# Fitting a nanobody to a MoaD/ThiS family protein

This site on a MoaD/ThiS family protein from the TACK group of archaea poses a mixed chemical problem. Its strands expose greasy side chains beside charged residues and open backbone, so a binder must cover the former without stranding polar groups. Every structure and outcome here is a computer prediction, with no binding experiment behind it.

Target: MSRTETQQLGTEVIVRLIGVLASAAGNRELRLDTASIATVADLVRELLRTVNNPLFESYLVEAGTKDPRPNVIILLNEQDCNMFSGLNTRIEGTTVVTIIPVAHGG

Starting nanobody: QVQLVESGGALVQPGGSLRLSCAASGRTSDIVLMRWYRQAPGKEREWVAYIILRYDETLYEDSVKGRFTISRDDARNTVYLQMNSLKPEDTAVYYCAAMEYRSGPYETYWGQGTQVTVSS

Co-folded model of the target and the binder:
């Protein structure tokens, strides 16, 4: 399977992991394959697959639902953009994604 | 809920310094992120800096990096923005925002803003 060079050069998704997410992933920053990432939901799926670690998964998503929103704040280019369309928020062009674990309070 | 009050805005000369304060009150224990934004006349509001409270991690927009410093005083539920080497382009209304997270959609609370004017 091969791709044209133009398609590979146009986008980059860089994920910045905060706190326990970084510890569980073993890295504070990950660069992801953009070919399968169009939305925040795709990003979450790709992160789970790339890190492949149950502890990381437990920090990133709610058990049972696999929904990241109870567990983390996701910023796209340092803006809280994922809340506008929820998990269907699109990731377009080169994007820095910052993922911040939250305390489960109430 | 959460109330935010900014203070410290003033008229200063280029090269001057100011320290802005954002005092939070109400139910503050679920605040995870405190941010400073600014809005210059005729422009969209833009983020300036933020601090992730649990991890004490900070980030700055490129144009202010090295000149502005965000800090906190937990005893007073207050976040500060120390602004050094001020330029005319820093002229704006500065807003504090707090992002609260409990178990669902994020909630964002805003202050009313404080005016910073940098001119000779």
């Amino acid at each position: 399977m091969s791709r044209t060079e133009t398609q590979q050069l146009g986008t980059e998704v860089i994920v910045r992991l905060i706190g326990v997410l970084a510890s569980a992933a073993g890295n504070r920053e990950l660069r992801l394959d953009t070919a399968s990432i169009a939305t925040v939901a795709d990003l979450v799926r790709e992160l789970l697959r790339t890190v492949n670690n149950p502890l990381f998964e437990s920090y990133l998503v709610e058990a049972g639902t696999k929904d990241p929103r109870p567990n983390v704040i996701i910023l796209l280019n340092e803006q809280d953009c994922n809340m506008f369309s929820g998990l269907n928020t699109r990731i377009e062009g080169t994007t820095v994604v910052t993922i911040i674990p939250v305390a489960h309070g109430g | 809920q959460v109330q935010l009050v900014e203070s410290g805005g003033a008229l200063v000369q280029p090269g001057g310094s100011l320290r802005l304060s954002c005092a939070a009150s109400g139910r503050t224990s679920d605040i995870v992120l405190m941010r400073w934004y600014r809005q210059a006349p005729g422009k969209e509001r833009e983020w300036v800096a933020y601090i992730i409270l649990r991890y004490d991690e900070t980030l700055y927009e490129d144009s202010v990096k090295g000149r502005f410093t965000i800090s906190r005083d937990d005893a007073r539920n207050t976040v500060y923005l120390q602004m050094n080497s001020l330029k005319p382009e820093d002229t704006a209304v500065y807003y504090c925002a707090a992002m609260e997270y409990r178990s669902g959609p994020y909630e964002t609370y805003w202050g009313q803003g404080t005016q910073v004017t940098v001119s000779s």

Numbering runs sequentially along each chain, without an antibody scheme. Each candidate is compared with its parent, the best design so far.

## CDR3 and the target's backbone

Y101R with Y106T makes the modelled interaction much stronger. In CDR3, Tyr101 hydrogen-bonds to the target backbone at Arg69 and Pro70, and Tyr106 at Val72 and Ile73. After the swaps the pose shifts: Arg101 bonds to the backbone of Arg69 and Val72 and lies against target Ile73, Phe84 and Val102. Thr106 bonds to target Asp80, and binder Pro105 meets Phe84. Arginine's long stem and polar tip plausibly suit this mixed surface, though the swaps share the credit. This candidate becomes the parent.

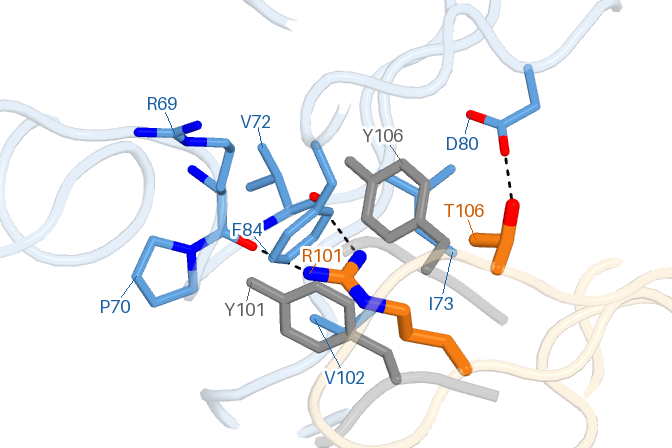
Y101R and Y106T, old side chains gray and new orange, with target residues including Arg69, Val72, Asp80 and Phe84 in blue. Throughout, dashed lines are the polar contacts of just the one model drawn; the text follows the consensus of the predictions, so the two can differ.

## CDR2 and its neighbouring loops

R54L and P105L weaken the modelled interaction. In CDR2, Arg54 bonds to the backbone of target Gly105, whereas Leu54 only grazes target Ala103. Leu105 loses proline's contact with target Phe84, and binder Thr106 leaves target Asp80.

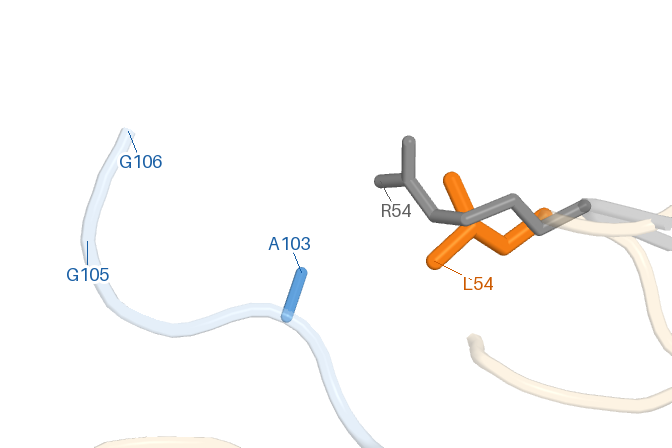
R54L beside target Ala103, Gly105 and Gly106.

With Y50L and E57A, the modelled interaction gets much weaker. The parent's Tyr50 hydrogen-bonds to target Glu78, and its Glu57 forms a salt bridge with target Arg28. Neither replacement can make such bonds, a likely cost, although the candidate cannot be placed reliably.

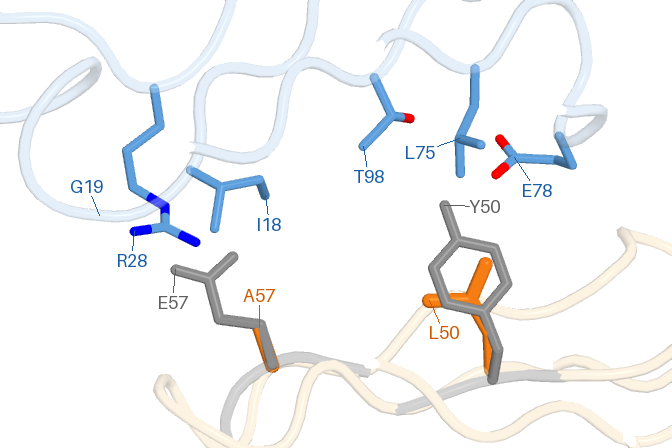
Y50L and E57A laid onto the parent's pose, near target Ile18, Arg28 and Glu78.

Pairing R54H with E57K also leaves the modelled interaction much weaker. No dependable pose emerges, but lysine would bring a positive charge toward target Arg28, and histidine may fall short of the backbone that Arg54 reaches.

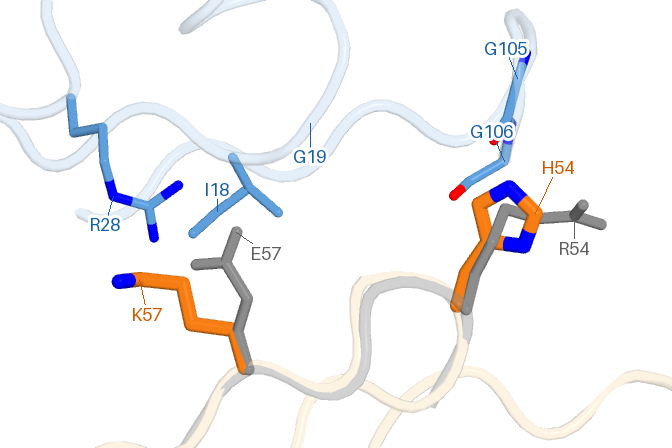
R54H and E57K laid onto the parent's pose, near target Arg28 and Gly105.

R54V plus R101Y weakens the modelled interaction sharply. Both parent arginines hydrogen-bond to target backbone, so removing them together may cost anchors in CDR2 and CDR3. The resulting pose is too uncertain to read.

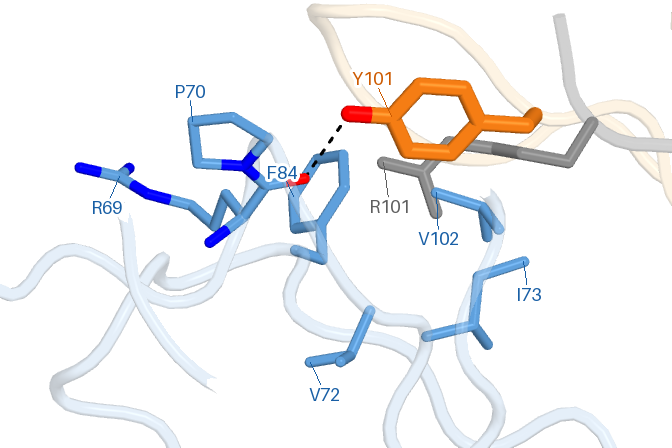
R101Y with target Arg69, Val72, Ile73 and Phe84.

I52V and G104L give a weaker modelled interaction. Val52 keeps isoleucine's contacts with target Ile18 and Ile100. In CDR3, Gly104 only brushes target Phe84, while Leu104 leans on target Arg69, and binder Arg101 and Pro105 both lose Phe84. The added bulk may displace the loop.

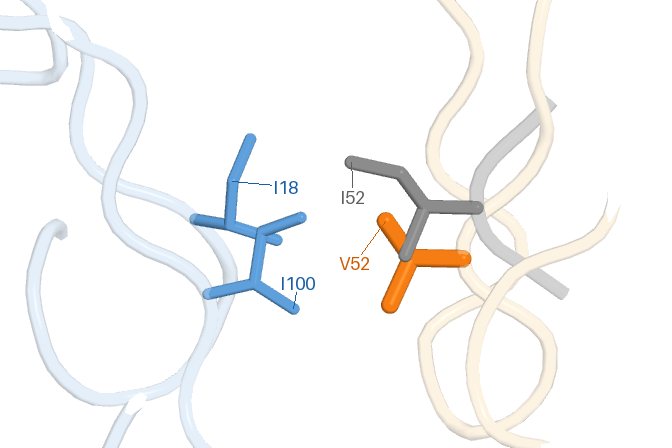
I52V against target Ile18 and Ile100.

The candidate carrying R54E and P105L has a weaker modelled interaction. Glu54 rests on target Ala103 instead of bonding to target Gly105. Leu105 again finds no steady partner, and binder Thr106 again loses its bond to target Asp80, suggesting that proline helps shape CDR3.

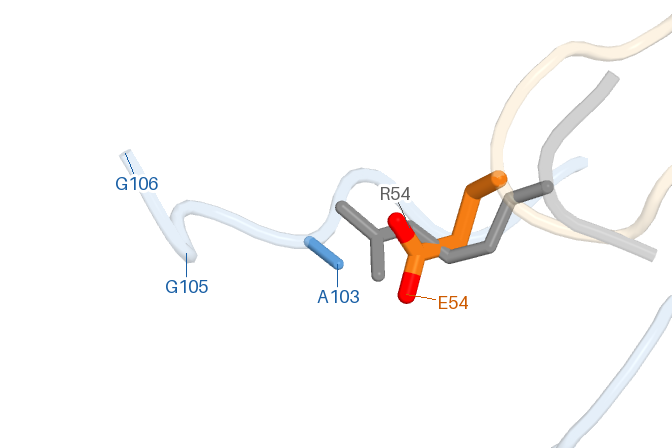
R54E near target Ala103, Gly105 and Gly106.

R54Q with Y55F greatly weakens the modelled interaction. Phe55 retains tyrosine's contacts with target Ile18, Gly19 and Pro101, but Gln54 gives up the backbone bond and merely skims Pro101. CDR3 also loses packing against target Phe84. The contacts point toward position 54 without isolating it.

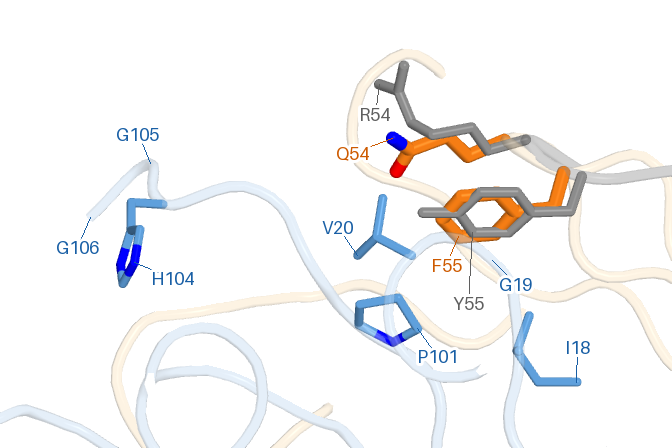
Y55F and R54Q among target Ile18, Gly19, Pro101 and Gly105.

Under R54N and G104Y, the modelled interaction becomes far weaker. Short Asn54 misses target Gly105. Tyr104 settles on target Arg69 and Pro70, while binder Arg101 loses its backbone bonds and target Phe84. The new packing seems to come at a neighbour's expense.

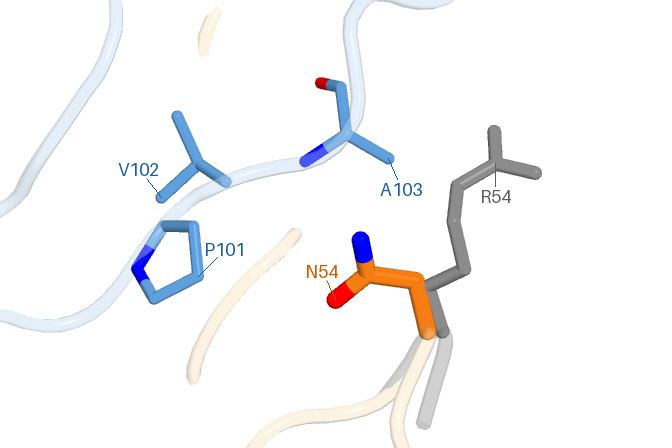
R54N near target Pro101, Val102 and Ala103, with the parent laid onto the new pose.

## CDR1 and the target's strands

T28I and R101Y make the modelled interaction much weaker. Binder position 28 has no steady target contact before or after, so position 101 is the likelier cause. Tyrosine keeps the backbone bond to target Arg69 but loses target Val72 and Phe84, apparently unable to match arginine's flexible reach.

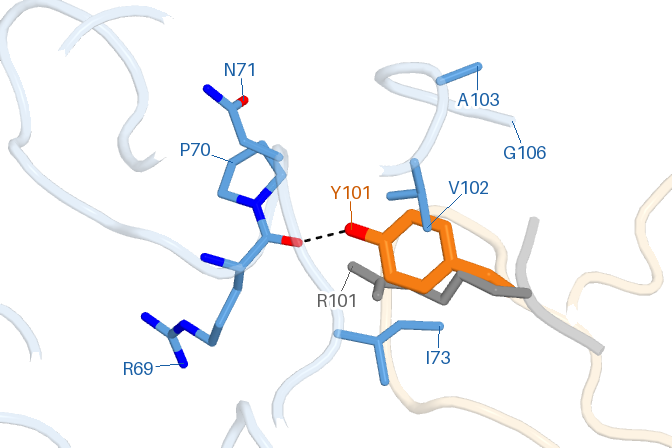
R101Y beside target Arg69, Pro70, Ile73 and Val102.

Combining R35K with Y55D weakens the modelled interaction severely. In the parent, Arg35 bonds to the backbone of target Glu78, and Tyr55 covers target Ile18, Gly19 and Pro101. The candidate has no trustworthy pose, but lysine lacks arginine's broad bonding tip, and aspartate is probably a poor substitute for a ring on nonpolar surface.

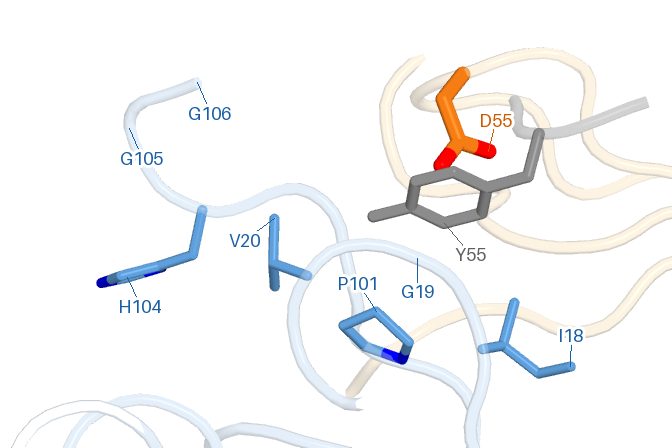
Y55D with target Ile18, Gly19, Val20 and Pro101.

V32D with R101F yields a far weaker modelled interaction. Aspartate puts a charge where Val32 touches target Ile73, and phenylalanine cannot supply Arg101's hydrogen bonds. Either could matter, and the placement is too doubtful to tell.

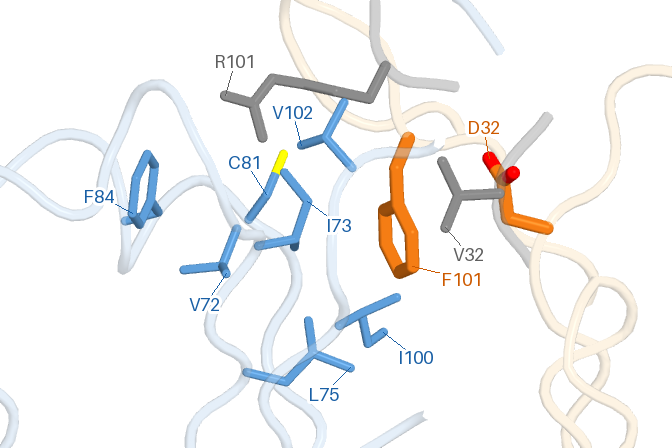
R101F and V32D near target Val72, Ile73, Phe84 and Val102.

After R35Q and L59D, the modelled interaction is weaker. Asp59 adds a salt bridge to target Arg16, which leucine simply rests against, but also sits near the like-charged target Glu78. Gln35 loses arginine's bond to the Glu78 backbone, the pose shifts, and binder Tyr50 and Thr106 lose their hydrogen bonds. The new bridge apparently cannot repay these costs.

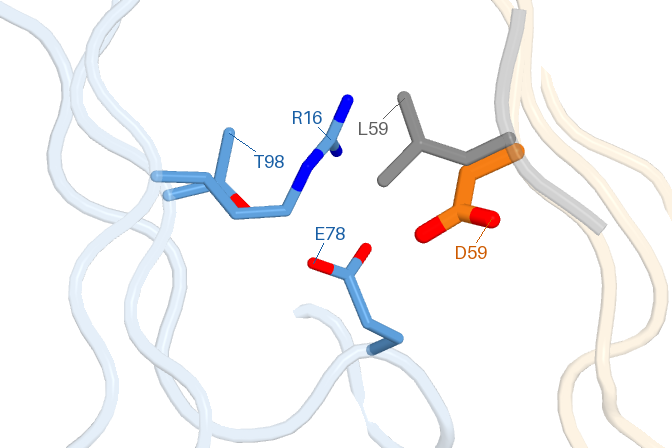
L59D among target Arg16, Glu78 and Thr98.

L33F and L59T strengthen the modelled interaction greatly. Leu33 hardly reaches target Ile100, whereas Phe33 spans target Ile73 and Ile100, plausibly filling a hydrophobic gap. Thr59 hydrogen-bonds to target Arg16 without bringing a negative charge near Glu78. Binder Thr106 loses some packing, but both swaps pass into the new parent.

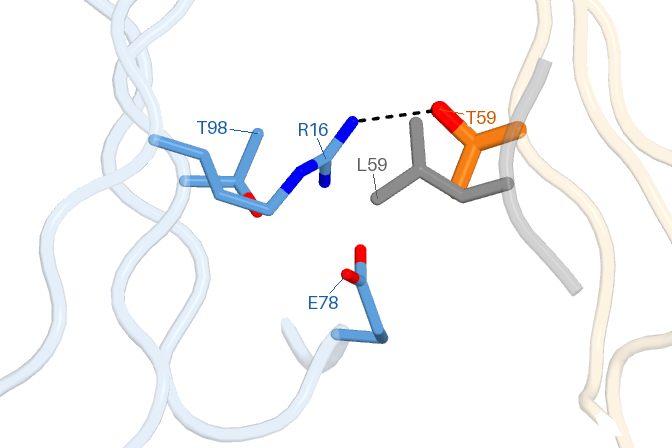
L59T among target Arg16, Glu78 and Thr98.

## Around the hydrophobic patch

With G104L and T106A, the modelled interaction gets much weaker. Ala106 lacks the hydroxyl that bonds to target Asp80. Leu104 presses on target Arg69 and Pro70, while binder Arg101 loses target Val72 and Phe84, echoing the earlier bulky residues at position 104.

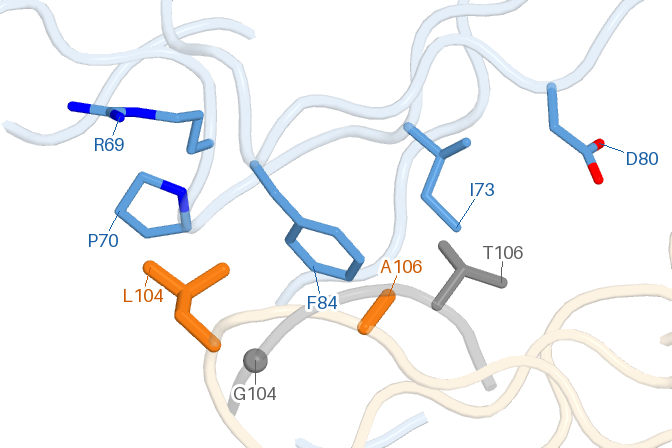
G104L and T106A with target Arg69, Pro70, Asp80 and Phe84.

I52V together with Y55F makes the modelled interaction stronger. Val52 still touches target Ile18 and Ile100, while Phe55 trades Ile18 for target Val20 and keeps Gly19 and Pro101. Trimming both side chains may let CDR2 settle better, though the contacts explain little. Each swap appeared earlier in a losing pair, which shows why a pair's result cannot be assigned to both members. This candidate becomes the parent.

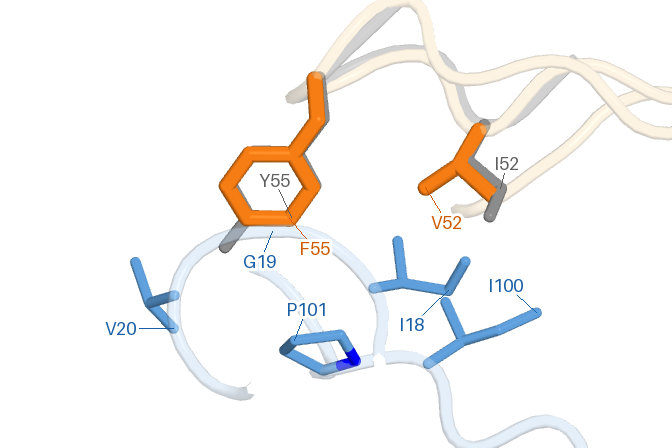
Y55F and I52V against target Ile18, Val20, Ile100 and Pro101.

F55Y and P105G leave the modelled interaction weaker. Tyr55 keeps phenylalanine's contacts, but the binder's Gly105 loses target Phe84, and its Arg101 loses both Phe84 and the bond to target Val72. Replacing rigid proline with flexible glycine may loosen CDR3.

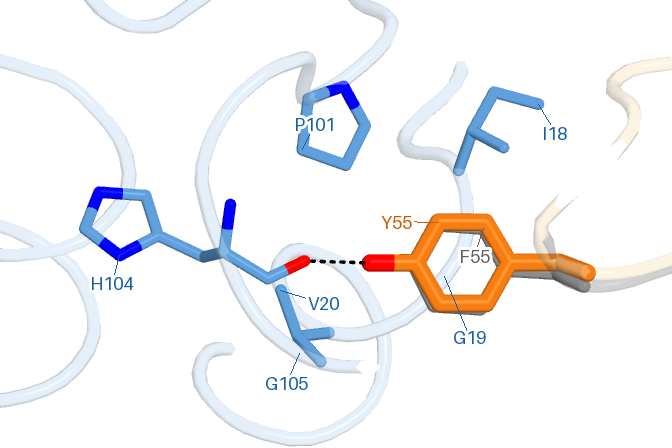
F55Y beside target Gly19, Val20 and Pro101.

F33Y with R101V produces a much weaker modelled interaction. Tyr33 still covers target Ile73 and Ile100. Val101 keeps target Ile73 and Val102 but loses Phe84 and the backbone bonds. Binder Arg35's salt bridge to target Glu78 and Thr106's bond to target Asp80 also disappear. Losing arginine is the more evident cost, though tyrosine's hydroxyl may contribute.

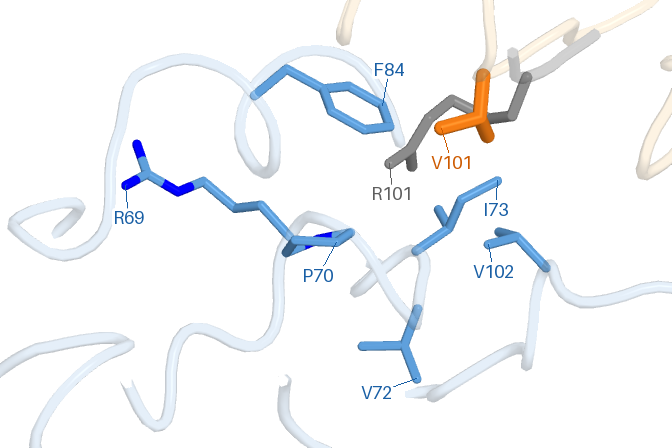
R101V with target Arg69, Val72, Ile73, Phe84 and Val102.

## The whole interface

The best design carries L33F, I52V, Y55F, L59T, Y101R and Y106T. Its modelled interaction is much stronger than the starting nanobody's, and its interface is predicted with confidence.

Final nanobody: QVQLVESGGALVQPGGSLRLSCAASGRTSDIVFMRWYRQAPGKEREWVAYIVLRFDETTYEDSVKGRFTISRDDARNTVYLQMNSLKPEDTAVYYCAAMERRSGPTETYWGQGTQVTVSS

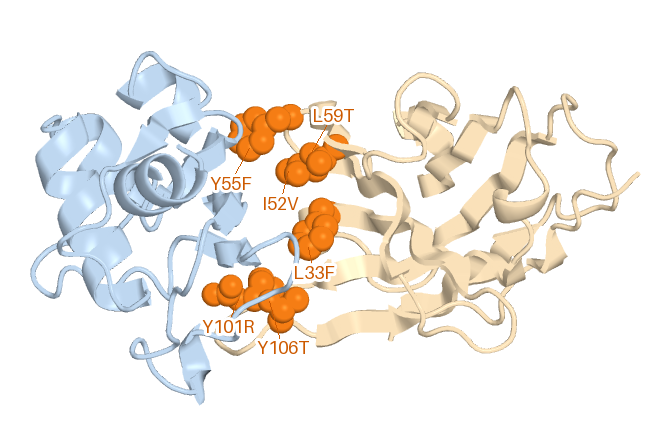
The final complex, target pale blue and binder pale orange, with side chains that differ from the start as orange spheres.

The predictions favor a hydrophobic centre ringed by matched polar groups. Binder Val32, Phe33, Val52 and Phe55, a mix of small branched and aromatic side chains, cover target Ile18, Val20, Ile73 and Ile100 through Val102. Around them, binder Arg35 and Tyr50 bond to target Glu78, acidic Glu57 pairs with target Arg28, and the hydroxyl of Thr106 meets target Asp80. In CDR3, they favor arginine at 101 to reach the target backbone, with glycine at 104 and proline at 105 apparently keeping the loop against target Phe84.

Binder Arg54 and neutral, polar Thr59 also seem worth keeping, although neither is varied alone or holds a steady contact in the final model. The predictions argue against bulk at binder position 104, negative charge facing the hydrophobic patch, and like charges beside target Arg28 or Glu78.